Substitutions in a minibinder against a Schistosoma DUF6451 domain-containing protein

The binder covers a largely helical surface of the Schistosoma DUF6451 domain-containing protein, where hydrophobic side chains lie among polar ones and adjoining loops. It is a 71-residue minibinder that meets this surface with its second and third helices and nearby loops. All structures here are models, and every effect on binding is a prediction drawn from them.

Target: MGSIIDEQGGSDADVKVRISKARAAFLQLKNIWNSKQLSTNIKVRILNTNVKVALLYGAETWRTTTITIKKVEVFINSCLRKILNIHWPDTTSNSLLWERTNQLPAEEEIRKRR

Starting binder: SPEEELEALVKRIIREVKNSSPKLFKLVEQLYNVFKKQEKTQPLSEEEKAEVYEDNMEIFQEIEDDYLANQ

Computed backbone of the complex, before any changes:
């Protein structure tokens, strides 16, 4: 498929590609997340460096809509919950999740890449 | 160079753990291989590259420190 840019959703396709690549990287590291020999702190640092870098590659050029930021945030939160072994019906809030893992909201991280 | 420093650190960790903790040995190899694959597929500016290498140095150093603390 050759269409690269859609004026109505210029960043949506790019964000979907980034999420797909980040998900692939997260899955390639499944043994890391499941390891009993690595601390949760180390796993979160690995997420920040080796998954979120793939996710946010080129983010400084994105159109920064609320929808785009929300999709990225949802993906990051799903990864964090898996690292912490948080499963539904657990109702741990996003803010508590970020506090436990020393994470910033996705919008702030994207803004910092400027 | 940051590339040489990271590779040297990873090789040192592998020598330390390969016989005593085969599970940790495999995890260290896997992490390094994923990083190197990402570097090849995501062209980075020199500034971005330096930052990513420094971040990975910190991760591998923390892994080594944790391993040594539990000897």
């Amino acid at each position: 498929m050759g269409s690269i840019i859609d004026e109505q959703g210029g960043s949506d396709a790019d964000v979907k590609v980034r999420i797909s690549k980040a998900r692939a990287a997260f899955l390639q590291l499944k043994n890391i997340w499941n390891s009993k020999q690595l601390s949760t702190n180390i796993k979160v640092r690995i997420l920040n460096t080796n998954v979120k870098v793939a996710l946010l590659y080129g983010a400084e050029t994105w159109r920064t809509t609320t929808i785009t930021i929300k999709k990225v945030e949802v993906f990051i939160n799903s990864c964090l919950r898996k690292i912490l072994n948080i499963h539904w019906p657990d109702t741990t809030s996003n803010s508590l999740l970020w506090e436990r893992t020393n994470q910033l909201p996705a919008e702030e991280e994207i803004r910092k890449r400027r | 160079s940051p590339e040489e420093e990271l590779e040297a650190l990873v090789k040192r960790i592998i020598r330390e753990v390969k016989n005593s903790s085969p599970k940790l040995f495999k995890l260290v190899e896997q992490l390094y291989n994923v990083f190197k694959k990402q570097e090849k597929t995501q062209p980075l500016s020199e500034e971005e590259k330096a930052e990513v290498y420094e971040d990975n140095m910190e991760i591998f150093q923390e892994i080594e420190d944790d391993y040594l603390a539990n000897q």

Each candidate is made from, and compared with, the best design so far, called the incumbent. Residues belong to the binder unless marked as the target's.

1. The substitutions are L27→Q, V34→F, E48→Q and E62→D. L27 rests on target N31, I32 and L38, V34 on target L29; E48 lies near target E60, and E62 meets target N41, I42 and R45. The candidate is predicted to bind more tightly and becomes the incumbent. Q27 hydrogen-bonds to target S35 and Q37, F34 spreads over target A25, Q28, L29 and N50, and D62 keeps the salt bridge to target R45. Polar pairing, broader packing and relief of repulsion at 48 may each contribute.

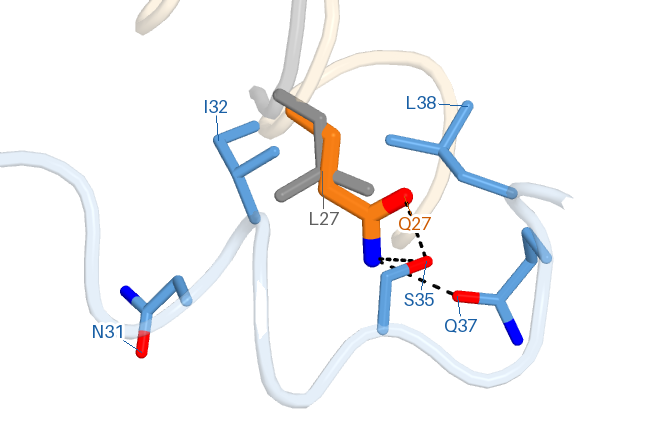
L27→Q beside target I32, S35 and Q37, with the old side chain gray, the new one orange and target residues blue. Throughout, dashed lines are the polar contacts of just the one model drawn; only those that persist from model to model count as bonds in the text.

2. Q27→I, L31→G, Q38→N and I59→L alter the bonds to target S35 and Q37, packing on target I46, a bond to the target N50 backbone, and packing on target R45, I46 and T49, respectively. Predicted binding is much weaker. No reliable pose emerges, though glycine plausibly leaves a cavity and loosens helix 2.

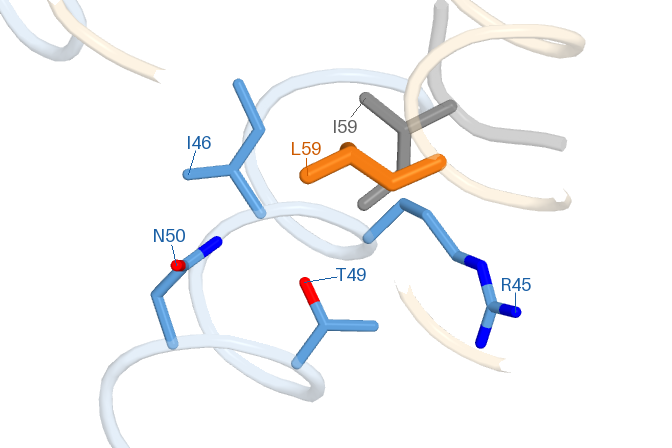
I59→L near target R45, I46 and T49.

3. F34→Q replaces the ring over target L29, Q42→L a contact with target A54, and I59→L the side chain against target R45, I46 and T49. The prediction is essentially unchanged, so the incumbent stays. Q34 retains only target L29 and L59 loses target T49, while L42 reaches target V53 and Y57, perhaps compensating.

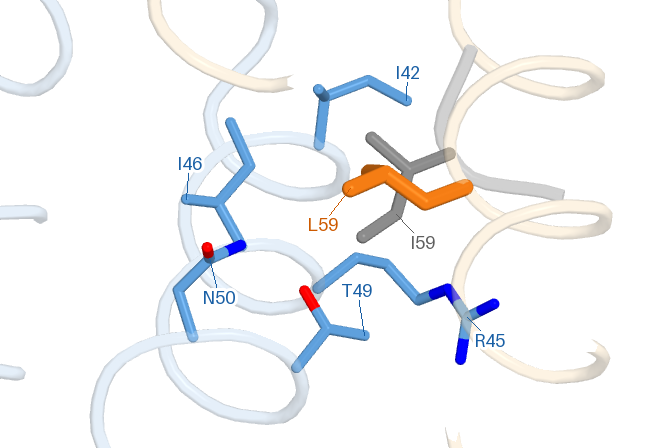
I59→L among target I42, R45, I46 and T49.

4. L24→E, P43→G and D55→E change residues touching target Q37, Y57 and T49, respectively. This candidate comes out far behind in the prediction. Without a dependable pose the cause is uncertain; charge at a packing position and a more flexible loop are both possibilities.

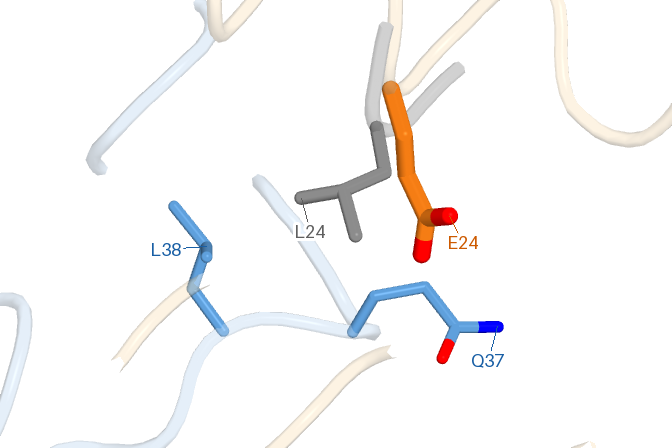
L24→E beside target Q37 and L38.

5. L24→Y and Q27→N change the neighbours of target Q37, Q30→M a residue grazing target N31, and I59→V the packing around target I46. The model predicts much weaker binding. Y24 bonds to the target Q37 backbone and M30 lies against target N31, but N27 loses its bond to target Q37 and V59 its contact with target T49. The shorter side chains may reach too little.

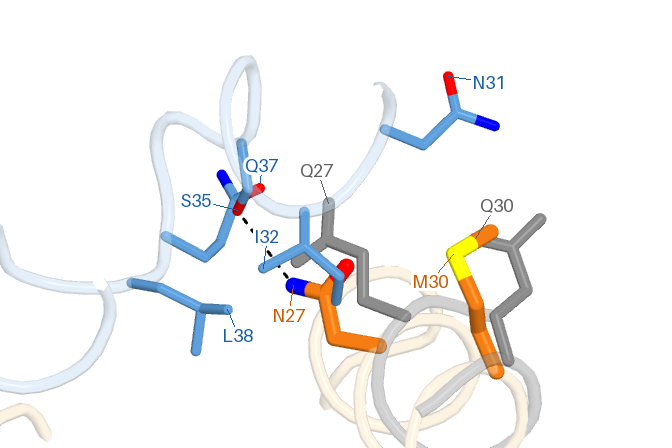
Q27→N and Q30→M near target N31, S35 and Q37.

6. Q30→E, L44→R and D66→E are combined. Q30 skims target N31, L44 leans on target Y57, and D66 brushes target S39 and I42. Predicted binding holds level, and none is kept. E30 and E66 hydrogen-bond to target N31 and S39, respectively, while R44 leaves the interface. Exposed hydrogen bonds compete with water and may add little.

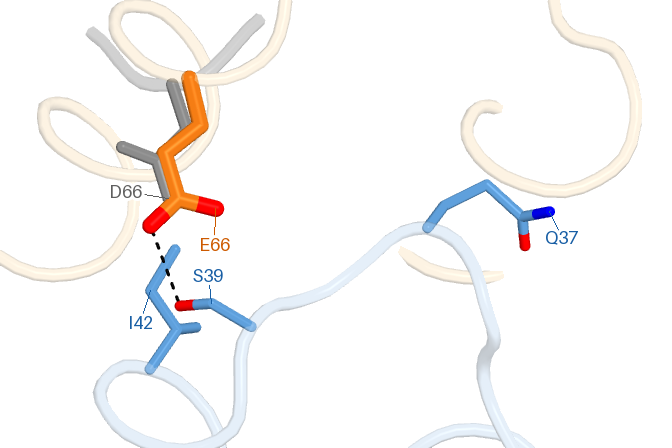
D66→E near target S39 and I42.

7. Q27→L and F34→V restore starting residues at the target's S35–Q37 loop and L29 patch, and Q42→A shortens the residue on target A54. The candidate is predicted to bind more weakly. L27 packs without hydrogen-bonding, V34 reaches only target L29, and A42 makes no lasting contact. Since candidate 3 tolerates losing the ring, the missing glutamine bonds at 27 are a likelier cause.

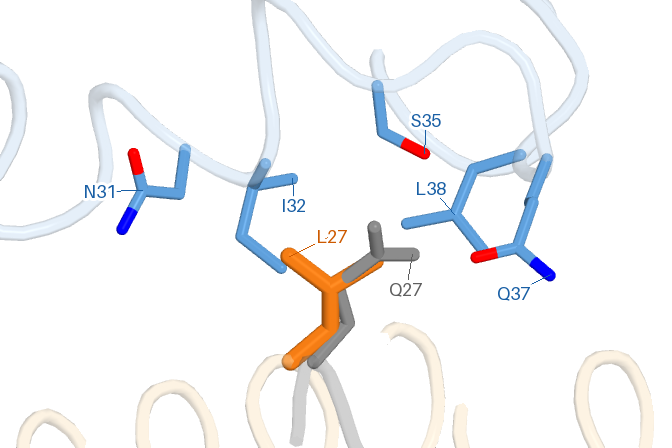
L27 in place of Q27, beside target I32, S35 and Q37.

8. S21→I and K23→Q change residues beside target Q37, F34→A removes the ring over target L29, and D55→E lengthens the residue on target T49. The result is a predicted tie, leaving the incumbent in place. I21 settles against target Q37 as Q23 withdraws, and A34 and E55 still touch target L29 and T49, respectively. Bulk at 34 appears dispensable here.

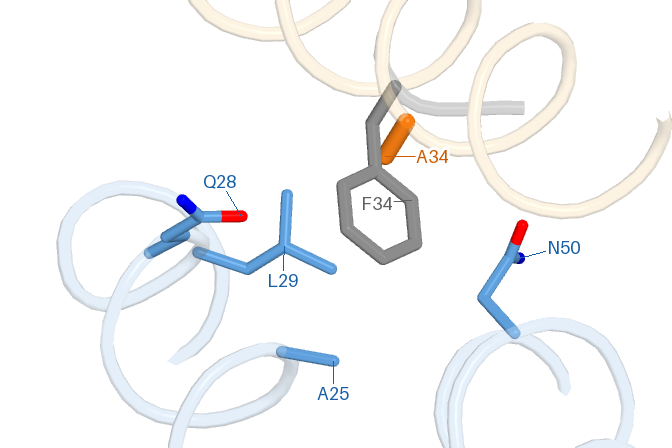
F34→A near target A25, Q28, L29 and N50.

9. L24→I and P43→V replace residues against target Q37 and Y57, respectively; F35→V and N56→T replace ones grazing target N50. In the prediction, the candidate falls behind. I24 keeps its contact, but V43 loses the backbone bond and most packing with target Y57. Also, all the new residues are β-branched, which may strain the helices.

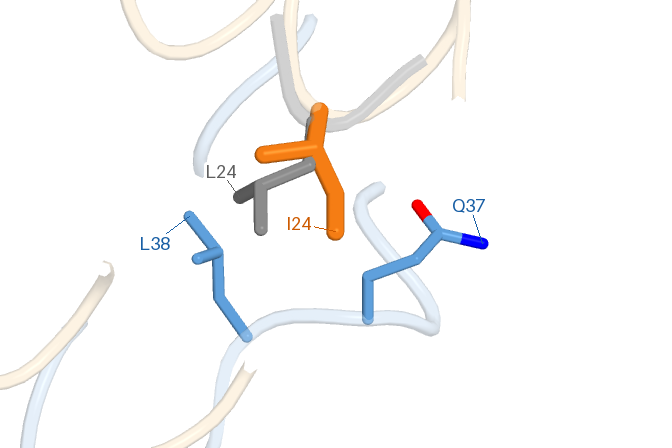
L24→I beside target Q37 and L38.

10. The substitutions are F34→V over target L29, F35→W near target N50, E58→D at a salt bridge with target R45, and I63→V against target L38 and I42. Binding is predicted to be far weaker, and the pose is unresolved. Tryptophan might crowd the helices, or aspartate fall short of the arginine.

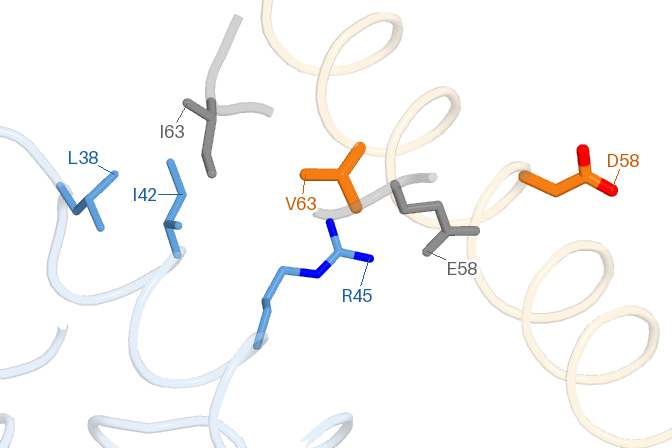
I63→V and E58→D near target L38, I42 and R45, with the candidate laid onto the incumbent's pose.

11. Q42→M, P43→S and I63→V alter contacts with target A54, target Y57, and target L38 and I42, respectively. Little changes in the prediction, and the incumbent remains. M42 and V63 keep the same partners, and S43 preserves the backbone bond, which needs no particular side chain. Valine at 63 alone therefore seems unlikely to explain candidate 10.

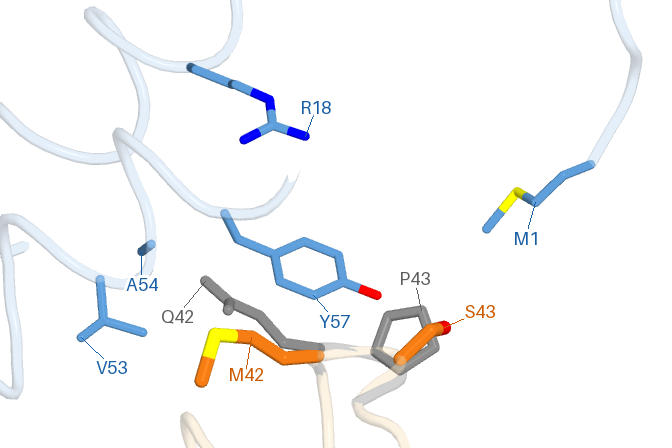
Q42→M and P43→S near target V53, A54 and Y57.

12. L24→I, L31→K, F35→Y and D55→E affect residues at target Q37, I46, N50 and T49, respectively. The candidate comes out far behind in the prediction, with no trustworthy pose. I24 and E55 have each appeared in well-defined complexes, so suspicion falls on lysine's charge against hydrophobic target I46, or on the added hydroxyl at 35.

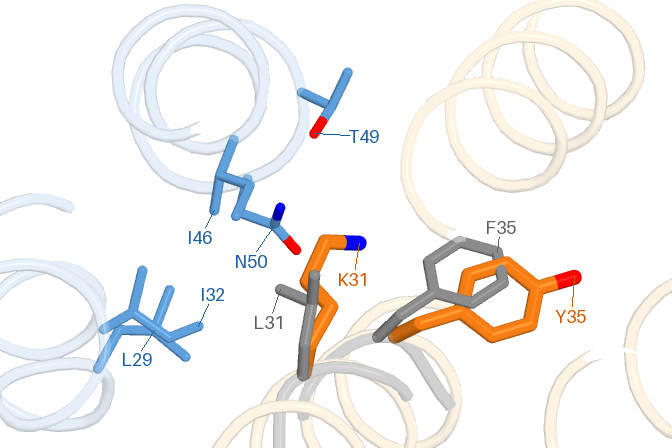
L31→K and F35→Y near target I32, I46 and N50.

13. Q30→H and F35→L change marginal contacts with target N31 and N50, respectively, while F34→Y and P43→H change packing on target L29 and Y57. Predicted binding is about the same, and nothing carries forward. H30 bonds to the target Q28 backbone and Y34 keeps most of the ring's partners, whereas L35 and H43 disengage. Gains and losses may cancel.

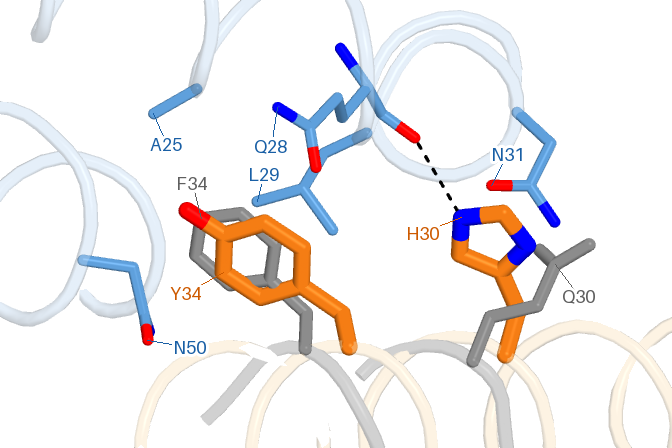
F34→Y and Q30→H near target Q28, L29 and N31.

14. K23→W and L24→H replace residues on target Q37, L31→H the leucine on target I46, and F34→M the ring over target L29. The candidate is predicted to bind much more weakly. No pose is secure enough to interpret, but a polar ring at 31 may fit poorly where leucine packs.

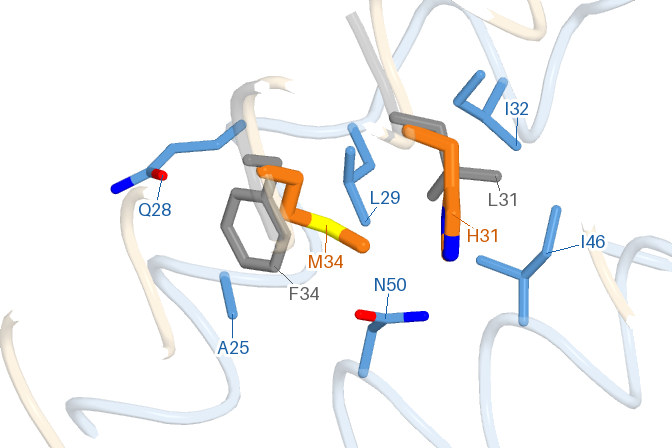
F34→M and L31→H near target L29, I32 and I46, with the candidate laid onto the incumbent's pose.

15. E16→K and E39→M change residues away from the target, and N56→Q lengthens one that grazes target T49 and N50. This candidate comes out ahead in the prediction and becomes the incumbent. Q56 hydrogen-bonds to target N50, Q38 now bonds to target N50 and the target T49 backbone, and V52 meets target V53. The longer amide probably helps, although K16 and M39, still without contacts, could act indirectly.

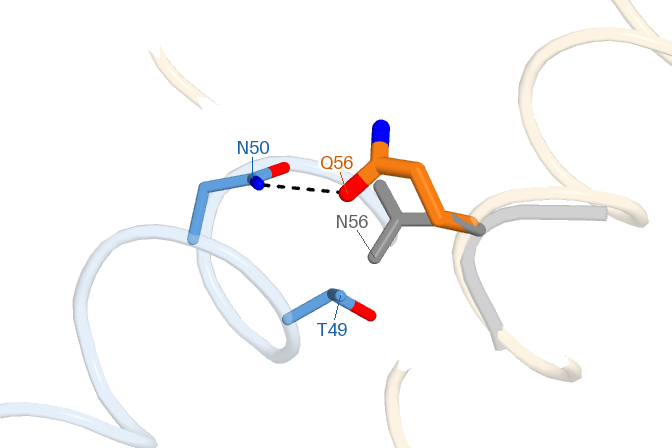
N56→Q beside target T49 and N50.

16. Q27→I replaces the residue bonded to target S35 and Q37, I59→L the one against target R45, I46 and T49, and D66→M one on target I42. Predicted binding weakens, so the incumbent stands. I27 and M66 both pack against target Q37 and L38, but the bonds from 27 vanish, L59 loses target T49, and Q38 returns to the target N50 backbone. Added hydrophobic contact apparently cannot replace the polar pairing.

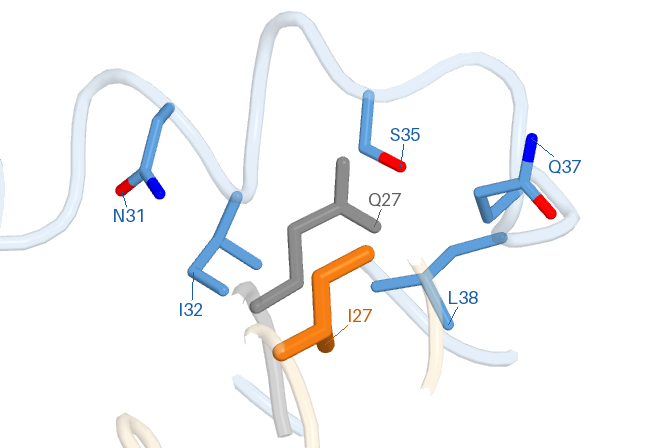
Q27→I beside target I32, S35, Q37 and L38.

Candidate 15 is the best overall and is predicted to bind far more tightly than the starting design, with a confidently modelled interface. It carries E16→K, L27→Q, V34→F, E39→M, E48→Q, N56→Q and E62→D.

Final binder: SPEEELEALVKRIIRKVKNSSPKLFKQVEQLYNFFKKQMKTQPLSEEQKAEVYEDQMEIFQDIEDDYLANQ

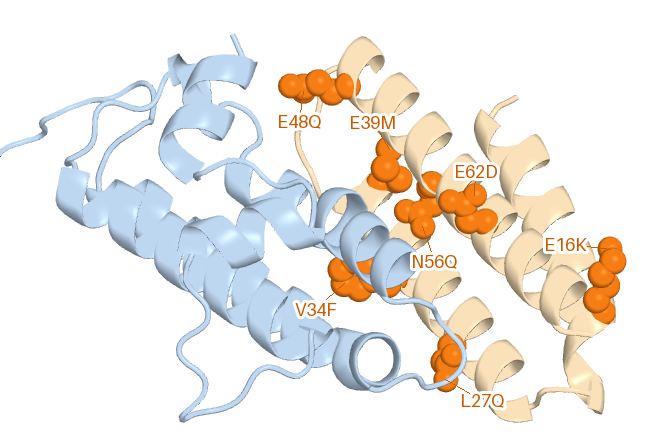
The final complex, with the target pale blue, the binder pale orange and side chains that differ from the start as orange spheres.

The predictions favor aliphatic packing flanked by well-placed amides, although no substitution is tested alone. L31, I59 and I63 cover the target's hydrophobic I46, I42 and L38, and L24 rests on target Q37 and L38. Glutamine at 27 pairs with target S35 and Q37, glutamines at 38 and 56 with target N50, and acids at 58 and 62 with target R45. Positions 30, 34, 42–44 and 66 appear more permissive.

The predictions disfavor replacing L24, Q27 or L31, since every candidate that does so falls behind. Glycine and polar or charged side chains at 31 look especially risky, as does trading the glutamine at 27 for a shorter or hydrophobic residue.